Scientist: The target is a cupin-superfamily mannose-6-phosphate isomerase from Bacteroidota, possibly just one domain of it. Its sequence is: MVEINNALEIIENLPPDNIMNQKVSFLTGDENASLFIIELNYNQSLPPHYHTKDIEIYYILSGQGTITTKFYSQEKNTDQLSQPVKKGDSFTIHPFQIHQISNQYSETLQILALAPSSHNGTDRHFAEL

The starting binder is a nanobody, numbered sequentially rather than by an antibody scheme: DVQLVESGGGVVQPGGSLRLSCVASGYNIRHYDMGWYRQAPGKEREKVAHINVLWFTGYADSAKGRFTISRDESKNTVYLQMNSLRPEDTAAYYCRAEYNVQQVSYWGQGTLVTVSS

Folding the sequences together gives this model.
């Protein structure tokens, strides 16, 4: 038997939180690969960060937004790139890519994110874009 | 058989610091957002800090700059570092495992913090 979780039902039914503006939920997986749903409303973004090992995969479930990236380097300032994303798009974040997903549109942005659990702890490094 | 156990409360002078701990058993905190709440005598319980499953944090205005929430998944523990304590921080402090995929939450029994001269 497998445990089946519906991302849309879960995120829709999460209670509001006055302190945290974005909704996030774990959906399924283990320490090797975990799947999350993230919901960003108008003018919301995740803090920019990078990882040193393994990839992270994003899939845009609904809405549209912007993925902003910059290669991390201690030795030099690298170029920042912003790319539009929309429903149905998918992309990979590679080690040392500083990344930030953001929503500048009134429609809610919903994202599926797949990564090892270390990316949400010991291998998550906050950085400025 | 699910429990949250807080510790680290006590009596401290204004300007002092305390570190609260919340140890979970019977489930894995990695699947939950975690929060700290407090309730002063005669007041409603209020949320002071939140850490989500992606380790992003948020704070009530009354706590910003003074309190820090953190988690250690290897110890199944959530912390609240409280600095620059004031008499108005006097309250019972509760940790909470916020809702998960099954929309279940859990509360600790609380730990008392008293800030007085």
């Amino acid at each position: 038997m497998v445990e089946i979780n519906n991302a849309l039902e879960i995120i829709e039914n999460l209670p509001p939180d006055n302190i945290m503006n974005q909704k996030v939920s774990f959906l399924t997986g283990d320490e090797n690969a975990s799947l999350f749903i993230i919901e960003l409303n108008y003018n919301q973004s995740l803090p920019p960060h990078y990882h040193t090992k393994d990839i992270e995969i994003y899939y845009i479930l609904s809405g549209q937004g912007t993925i902003t990236t910059k290669f991390y380097s201690q030795e030099k300032n690298t170029d920042q790139l912003s790319q539009p994303v929309k429903k149905g798009d998918s992309f990979t974040i590679h080690p040392f890519q500083i990344h930030q997903i953001s929503n500048q549109y009134s429609e809610t942005l919903q994202i599926l994110a797949l990564a090892p659990s270390s990316h949400n702890g010991t291998d998550r490094h906050f950085a400025e874009l | 058989d699910v429990q949250l156990v807080e510790s680290g409360g006590g009596v401290v002078q204004p300007g002092g610091s305390l570190r609260l701990s919340c140890v979970a058993s019977g489930y894995n905190i990695r699947h939950y957002d975690m929060g700290w709440y407090r309730q002063a005598p005669g007041k409603e319980r209020e949320k002071v800090a939140h850490i989500n499953v992606l380790w992003f944090t948020g704070y009530a205005d009354s706590a910003k700059g003074r309190f820090t929430i953190s988690r250690d998944e290897s110890k199944n523990t959530v912390y609240l570092q409280m600095n620059s304590l004031r008499p108005e921080d006097t309250a019972a402090y509760y940790c909470r495992a916020e809702y998960n995929v099954q929309q279940v939450s859990y509360w600790g029994q609380g730990t008392l913090v008293t800030v007085s001269s």

Where does it sit?

Colleague: On target strands carrying Val24, Phe26, Phe36 and Ile38, flanked by loops bearing Met20, Asn120 and Arg124. CDR2 lies against the strands, with CDR1 and CDR3 alongside. Every structure and binding effect here comes from computation, not measurement.

Scientist: With valine in place of Thr57 in CDR2, is the binder predicted to become less sticky?

Colleague: No, about equally sticky. Either side chain only grazes the target's Met20, so swapping hydroxyl for methyl probably matters little. Thr57 stays.

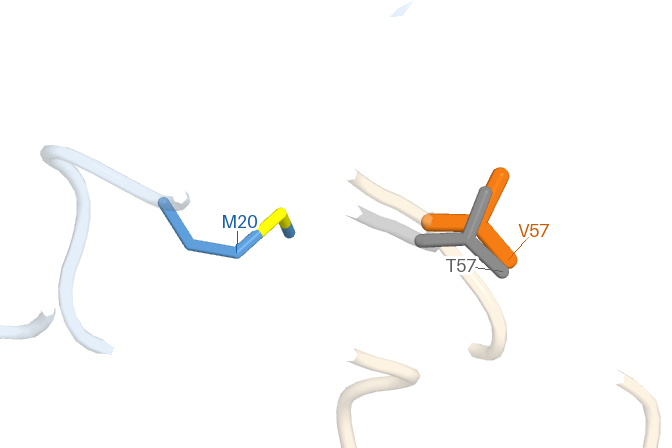
Valine in place of Thr57 near Met20, with the old side chain gray, the new one orange and target residues blue. These views use one predicted model apiece and draw its polar contacts as dashes; the description keeps to bonds found in a majority of the models.

Scientist: What is the expected outcome of alanine in place of Phe56 in CDR2?

Colleague: Binding is likely improved, and this becomes the baseline. Phenylalanine rests on the target's Leu46, Pro47 and Phe126, while alanine keeps only Pro47. The binder's Trp55 also loses a hydrogen bond. Lost contacts don't explain a gain, but perhaps the ring keeps the loop from settling.

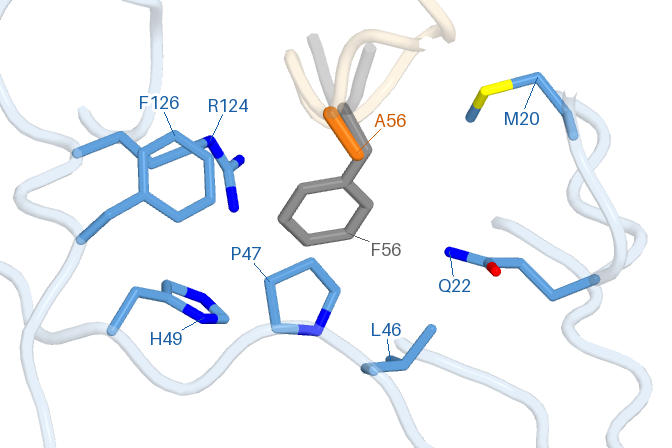
Alanine in place of Phe56, near the target's Leu46, Pro47 and Phe126.

Scientist: Take proline in place of His31 in CDR1, with isoleucine for Leu54 and phenylalanine for Trp55 in CDR2. Does that favour or disfavour binding?

Colleague: It favours predicted binding, and all three join the baseline. Pro31 keeps the contact with the target's Phe26, and Phe55 those with Asn120, Gly121 and Arg124. Ile54 still meets Val24, Phe36 and Ile38, and adds Leu46. The binder's Val53 and Tyr99 now reach Phe26, though its His50 and Gln102 lose hydrogen bonds. Better nonpolar packing may be responsible, but no single substitution can take credit.

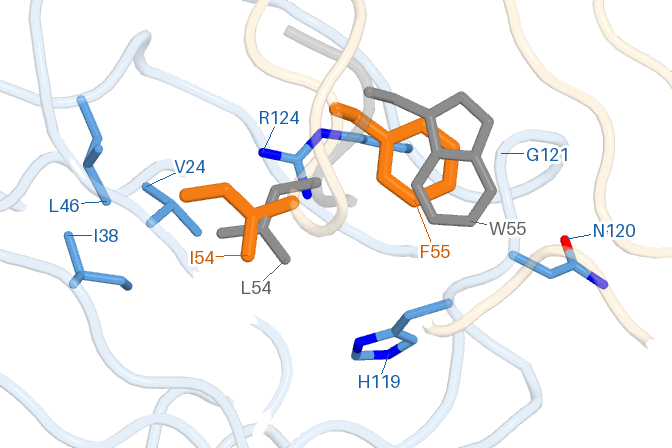
Isoleucine in place of Leu54 and phenylalanine in place of Trp55, near the target's Val24, Leu46 and Arg124.

Scientist: Does serine in place of Phe55 reduce the predicted affinity?

Colleague: Yes, it reduces it. Serine gains a hydrogen bond to the backbone of the target's Asn120 but gives up the ring's packing against Asn120, Gly121 and Arg124. Covering that loop seems worth more than the bond, so Phe55 stays.

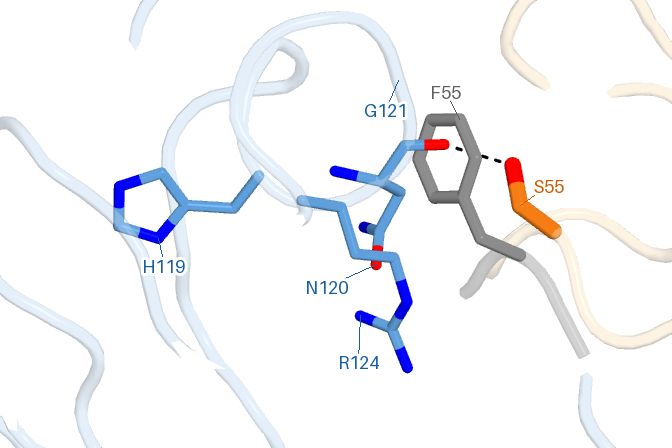
Serine in place of Phe55, beside the target's Asn120, Gly121 and Arg124.

Scientist: With threonine in place of Pro31, plus tyrosine for His50 and glutamate for Tyr59 in CDR2, is the modelled binder less sticky?

Colleague: Yes, far less, so none is kept. Thr31 still meets the target's Phe26, but Tyr50 holds Met20 without histidine's contact to Ile19, and the binder's Asn52 loses Met20. Glu59, like tyrosine, only brushes Ile19. Looser packing on this loop may contribute, though the substitutions can't be separated.

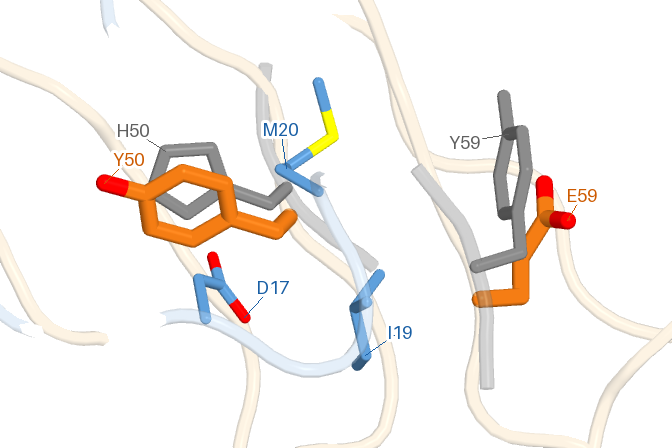
Tyrosine in place of His50 and glutamate in place of Tyr59, near the target's Asp17, Ile19 and Met20.

Scientist: What should we expect from leucine in place of Pro31, tyrosine for Ile54 and alanine for Gly58 in CDR2?

Colleague: Binding is likely much impaired, and the baseline stands. The variant has no reliable placement, so its contacts are unknown. Tyrosine may be too bulky for the hydrophobic pocket that Ile54 fills, lined by the target's Val24, Phe36, Ile38 and Leu46, but either other substitution could contribute.

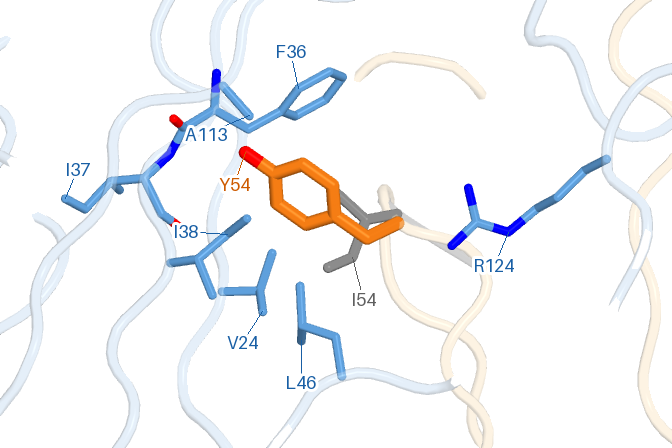
Tyrosine in place of Ile54, overlaid on the baseline pose among the target's Val24, Phe36, Ile38 and Leu46.

Scientist: How does aspartate in place of Ile54, on its own, affect binding?

Colleague: It strongly disfavours predicted binding and is dropped. No trustworthy complex emerges. Burying a carboxylate among those nonpolar side chains would strip away its water with little in return, a likely reason.

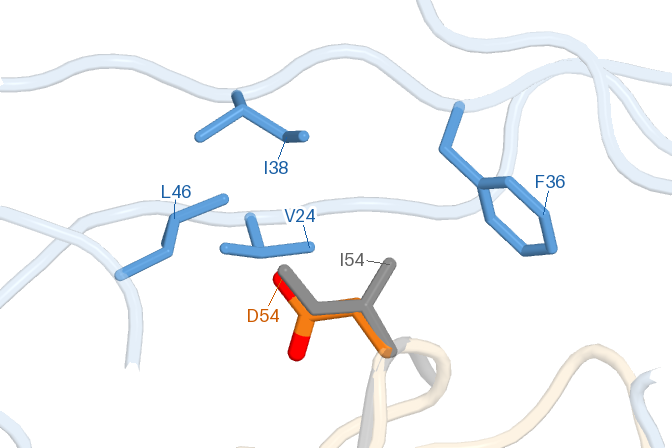
Aspartate in place of Ile54, overlaid on the baseline pose near the target's Val24, Phe36, Ile38 and Leu46.

Scientist: Take isoleucine in place of Arg30 in CDR1, methionine for Ile54 and threonine for Val101 in CDR3. Does the computed affinity fall?

Colleague: Yes, sharply, and the baseline is unchanged. The pose is uncertain. Methionine is hydrophobic but more flexible than isoleucine, while threonine puts a hydroxyl where valine meets the target's Asn5, Ile10 and Phe26. Either could hurt, as could losing the lightly engaged Arg30.

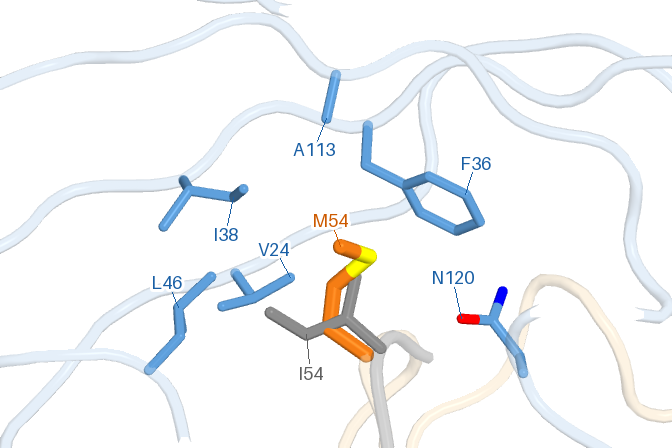
Methionine in place of Ile54, among the target's Val24, Phe36, Ile38 and Leu46.

Scientist: With glutamine in place of Arg30, isoleucine for Val53 in CDR2 and leucine for Gln102 in CDR3, is the binder expected to be less sticky?

Colleague: Yes, far less, so these are set aside. The variant finds no convincing position. In the baseline, Arg30 and Gln102 only skim the target, whereas Val53 sits against its Ser25, Phe26 and Phe36. An extra carbon might crowd that spot, but that is a guess.

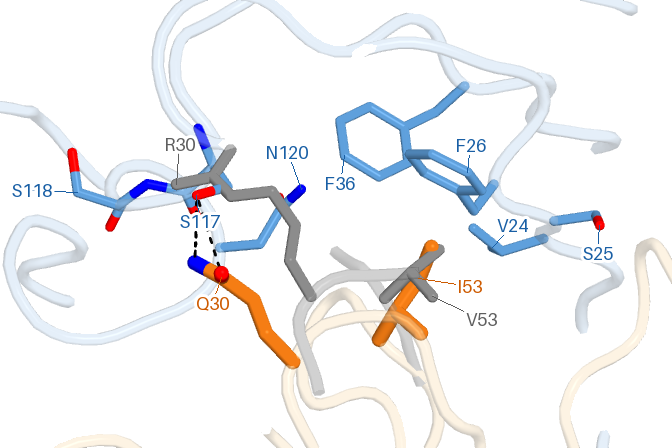
Isoleucine in place of Val53 and glutamine in place of Arg30, near the target's Phe26, Phe36 and Ser117.

Scientist: What is the outlook for proline in place of Val53 with leucine for Ile54?

Colleague: Binding is likely impaired, and neither is kept. Proline retains the target's Phe36 but loses Ser25 and Phe26. Leucine stays in the pocket but loses Leu46 and the backbone hydrogen bond to Arg124. Leucine made that bond in earlier designs, so proline may be bending the loop.

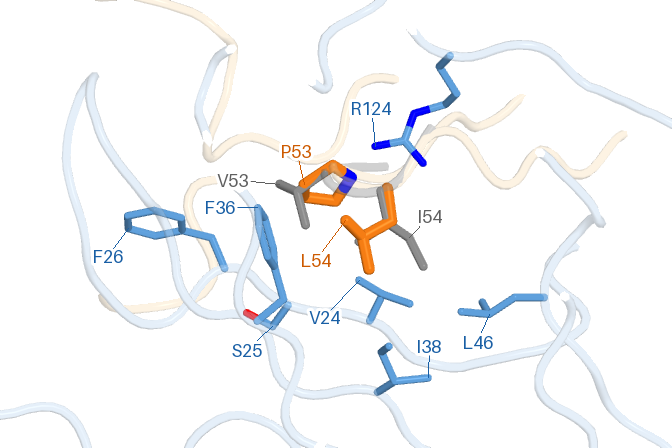
Leucine in place of Ile54 and proline in place of Val53, near the target's Phe26, Phe36, Leu46 and Arg124.

Scientist: Does phenylalanine in place of Tyr59, with threonine for Asn100 in CDR3, favour or disfavour binding?

Colleague: It favours binding in the predictions, and both enter the baseline. Threonine keeps asparagine's contact with the target's Leu14 and adds a hydrogen bond to Ser25, which the binder's Val53 no longer touches. Position 59 still only grazes Ile19. Threonine's pairing of methyl and hydroxyl is the more visible explanation, though it isn't tested alone.

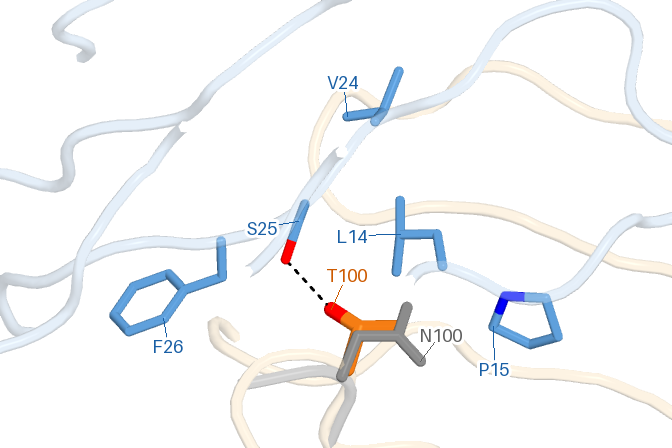
Threonine in place of Asn100, near the target's Leu14 and Ser25.

Scientist: Does methionine in place of Phe59, with isoleucine for Tyr99 in CDR3, reduce the modelled affinity?

Colleague: Yes, greatly, so the baseline holds. Tyrosine lies against the target's Phe26, whereas isoleucine makes no lasting contact. Hydrogen bonds from the binder's Thr100 to Ser25 and from its framework Glu73 to Asn120 also disappear. Position 59 remains peripheral, which casts suspicion on the missing Tyr99 ring.

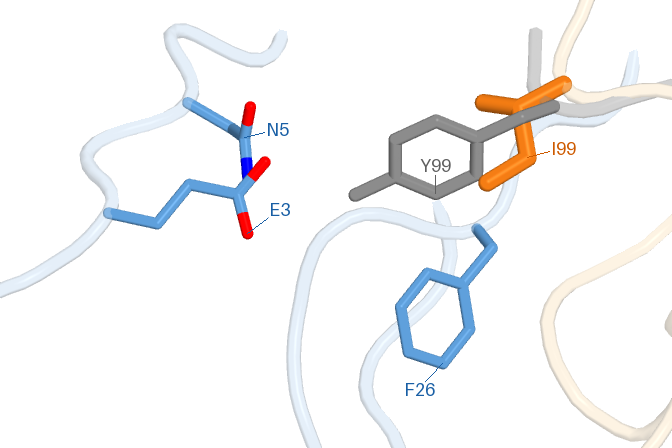
Isoleucine in place of Tyr99, near the target's Glu3, Asn5 and Phe26.

Scientist: With tyrosine in place of Arg30 and tryptophan for His50, is the binder predicted to be less sticky?

Colleague: Yes, far less, and both are dropped. No dependable pose is found. In this baseline, Arg30 hydrogen-bonds to the target's Ser34 and the backbone of Ala115 and Pro116, a network tyrosine is unlikely to reproduce. Tryptophan may also crowd Ile19 and Met20, where His50 rests.

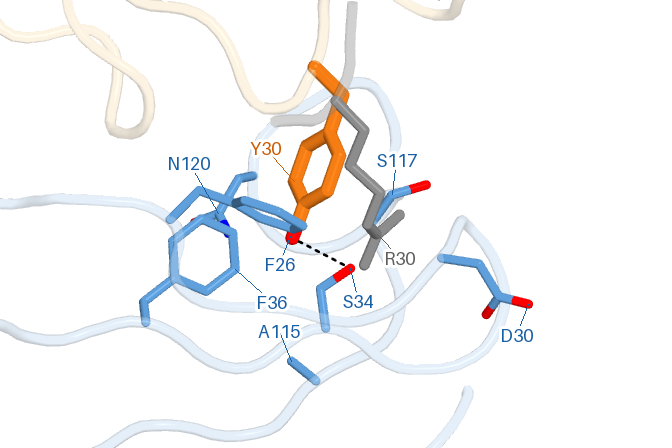
Tyrosine in place of Arg30, near the target's Ser34, Ala115 and Ser117.

Scientist: What is expected of arginine in place of Pro31, isoleucine for Phe55 and valine for Thr100?

Colleague: Binding is likely far weaker, so none carries forward. Arg31 keeps the target's Phe26 and adds a hydrogen bond to the Gly29 backbone, while Ile55 trades Gly121 for Phe126. Valine keeps Leu14 but has no hydroxyl for Ser25. The new contacts apparently don't repay the losses, though the blame can't be divided.

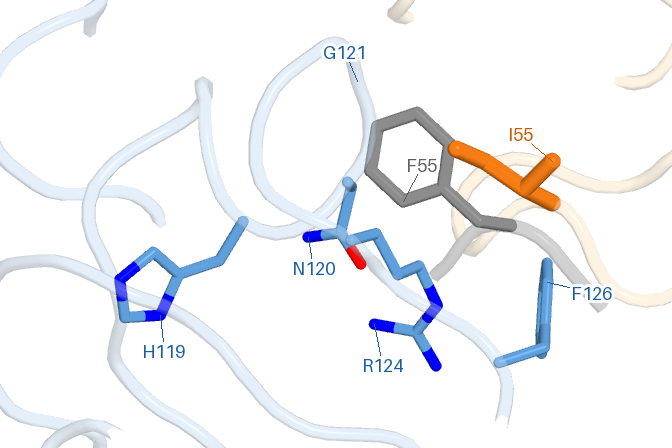
Isoleucine in place of Phe55, near the target's Asn120, Gly121, Arg124 and Phe126.

Scientist: How do valine in place of Ile54, methionine for Phe55 and threonine for Ala56 affect binding?

Colleague: They strongly disfavour predicted binding and are discarded. Valine keeps the target's Val24 and the bond to Arg124 but no longer reaches Phe36, Ile38 or Leu46. Methionine loses Gly121, while threonine picks up Met20. An underfilled pocket is a plausible contributor.

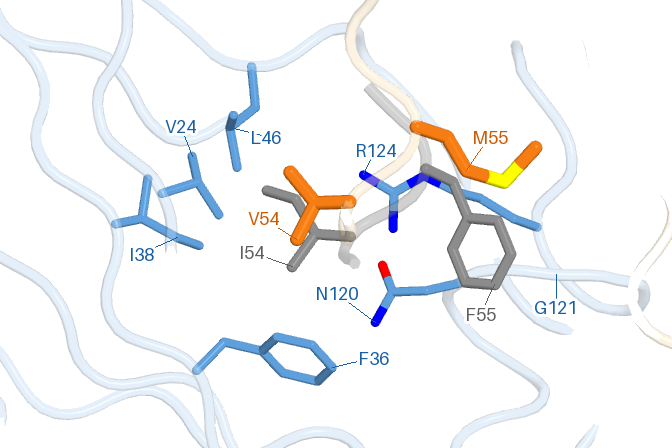
Valine in place of Ile54 and methionine in place of Phe55, near the target's Val24, Phe36, Gly121 and Arg124.

Scientist: Does proline in place of Ile54 lower the expected affinity?

Colleague: Yes, severely, so Ile54 stays. The binder can't be placed with any certainty. Proline is nonpolar, but it is short and constrains the backbone, so it may neither fill the pocket nor preserve the bond to the target's Arg124.

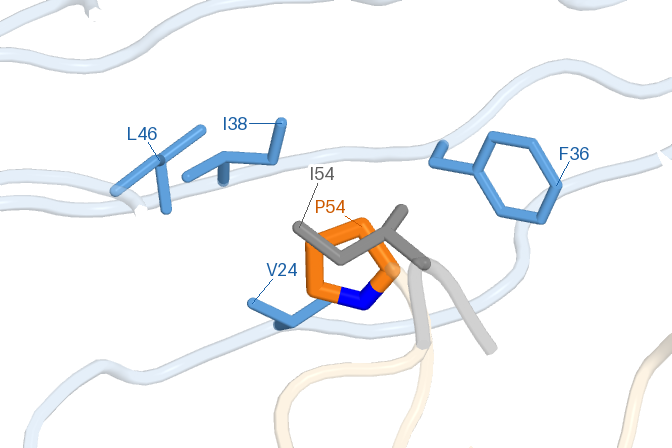
Proline in place of Ile54, overlaid on the baseline pose near the target's Val24, Phe36, Ile38 and Leu46.

Scientist: With phenylalanine in place of Ala56, is the modelled binder less sticky?

Colleague: Yes, less sticky, and alanine stays. Alanine only brushes the target's Met20 and Gln22. The ring reaches Leu46 and Pro47, but the binder's Ile54 loses Leu46 and its Arg30 loses the bond to Pro116. As in the starting design, bulk here may unsettle the neighbours.

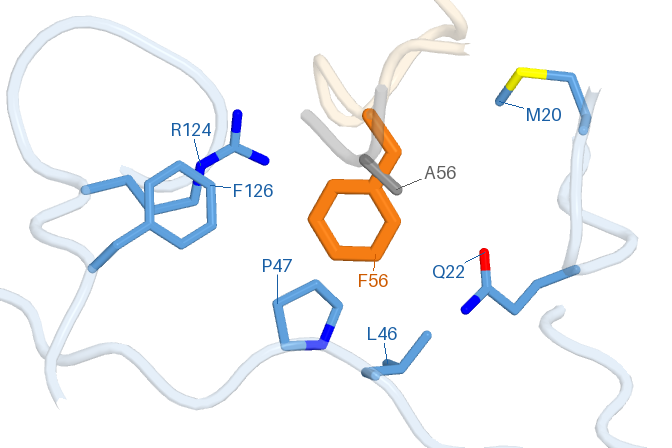
Phenylalanine in place of Ala56, near the target's Met20, Leu46 and Pro47.

Scientist: What is the expected outcome of histidine in place of Ala56 with tyrosine for Gly58?

Colleague: Binding is likely much impaired, and neither is kept. The binder shifts, with His56 hydrogen-bonding to the target's Glu31 and Tyr58 finding no stable partner. The binder's His50 loses Ile19 and its Asn52 loses Met20. Enlarging these small residues may push CDR2 out of place.

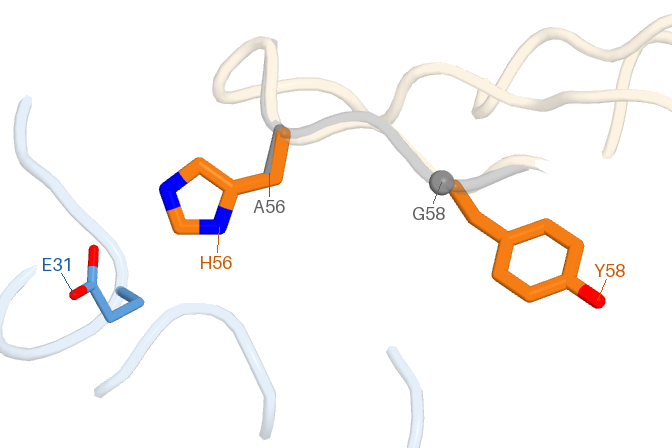
Histidine in place of Ala56 and tyrosine in place of Gly58, with the baseline binder overlaid on the new pose near the target's Glu31.

Scientist: Which design comes out best overall?

Colleague: The one carrying Pro31, Ile54, Phe55, Ala56, Phe59 and Thr100. It is predicted to bind far better than the start, with a confidently modelled interface: DVQLVESGGGVVQPGGSLRLSCVASGYNIRPYDMGWYRQAPGKEREKVAHINVIFATGFADSAKGRFTISRDESKNTVYLQMNSLRPEDTAAYYCRAEYTVQQVSYWGQGTLVTVSS

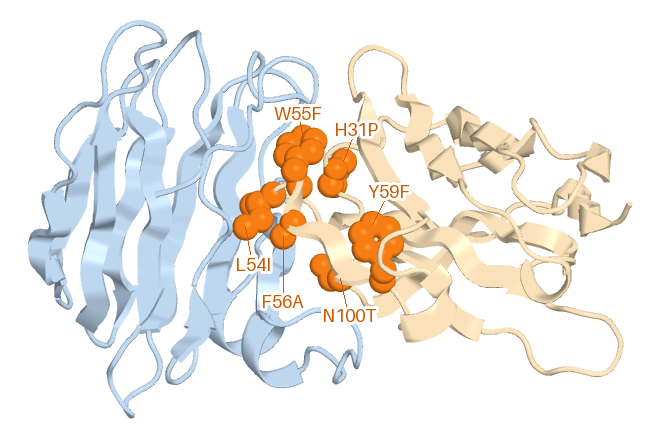
The final complex, with the target pale blue, the binder pale orange and side chains that differ from the start as orange spheres.

Scientist: So what does this target want from a binder?

Colleague: The predictions favour a hydrophobic CDR2 core. Isoleucine at 54 fills the pocket formed by the target's Val24, Phe36, Ile38 and Leu46, an aromatic ring at 55 covers Asn120, Gly121 and Arg124, and a small residue suits 56. These positions have the clearest evidence, from single substitutions.

Combined variants suggest keeping the binder's Pro31, Val53, Tyr99 and Val101 around the target's Phe26, and His50 against Ile19 and Met20. They also support hydrogen-bonding side chains at the edges, with Arg30 reaching the target's Ser34 and nearby backbone, and Thr100 reaching Ser25.

The predictions argue against aspartate or proline at 54, a small polar residue at 55 and bulk at 56. An added contact is no help if it comes at the expense of that core.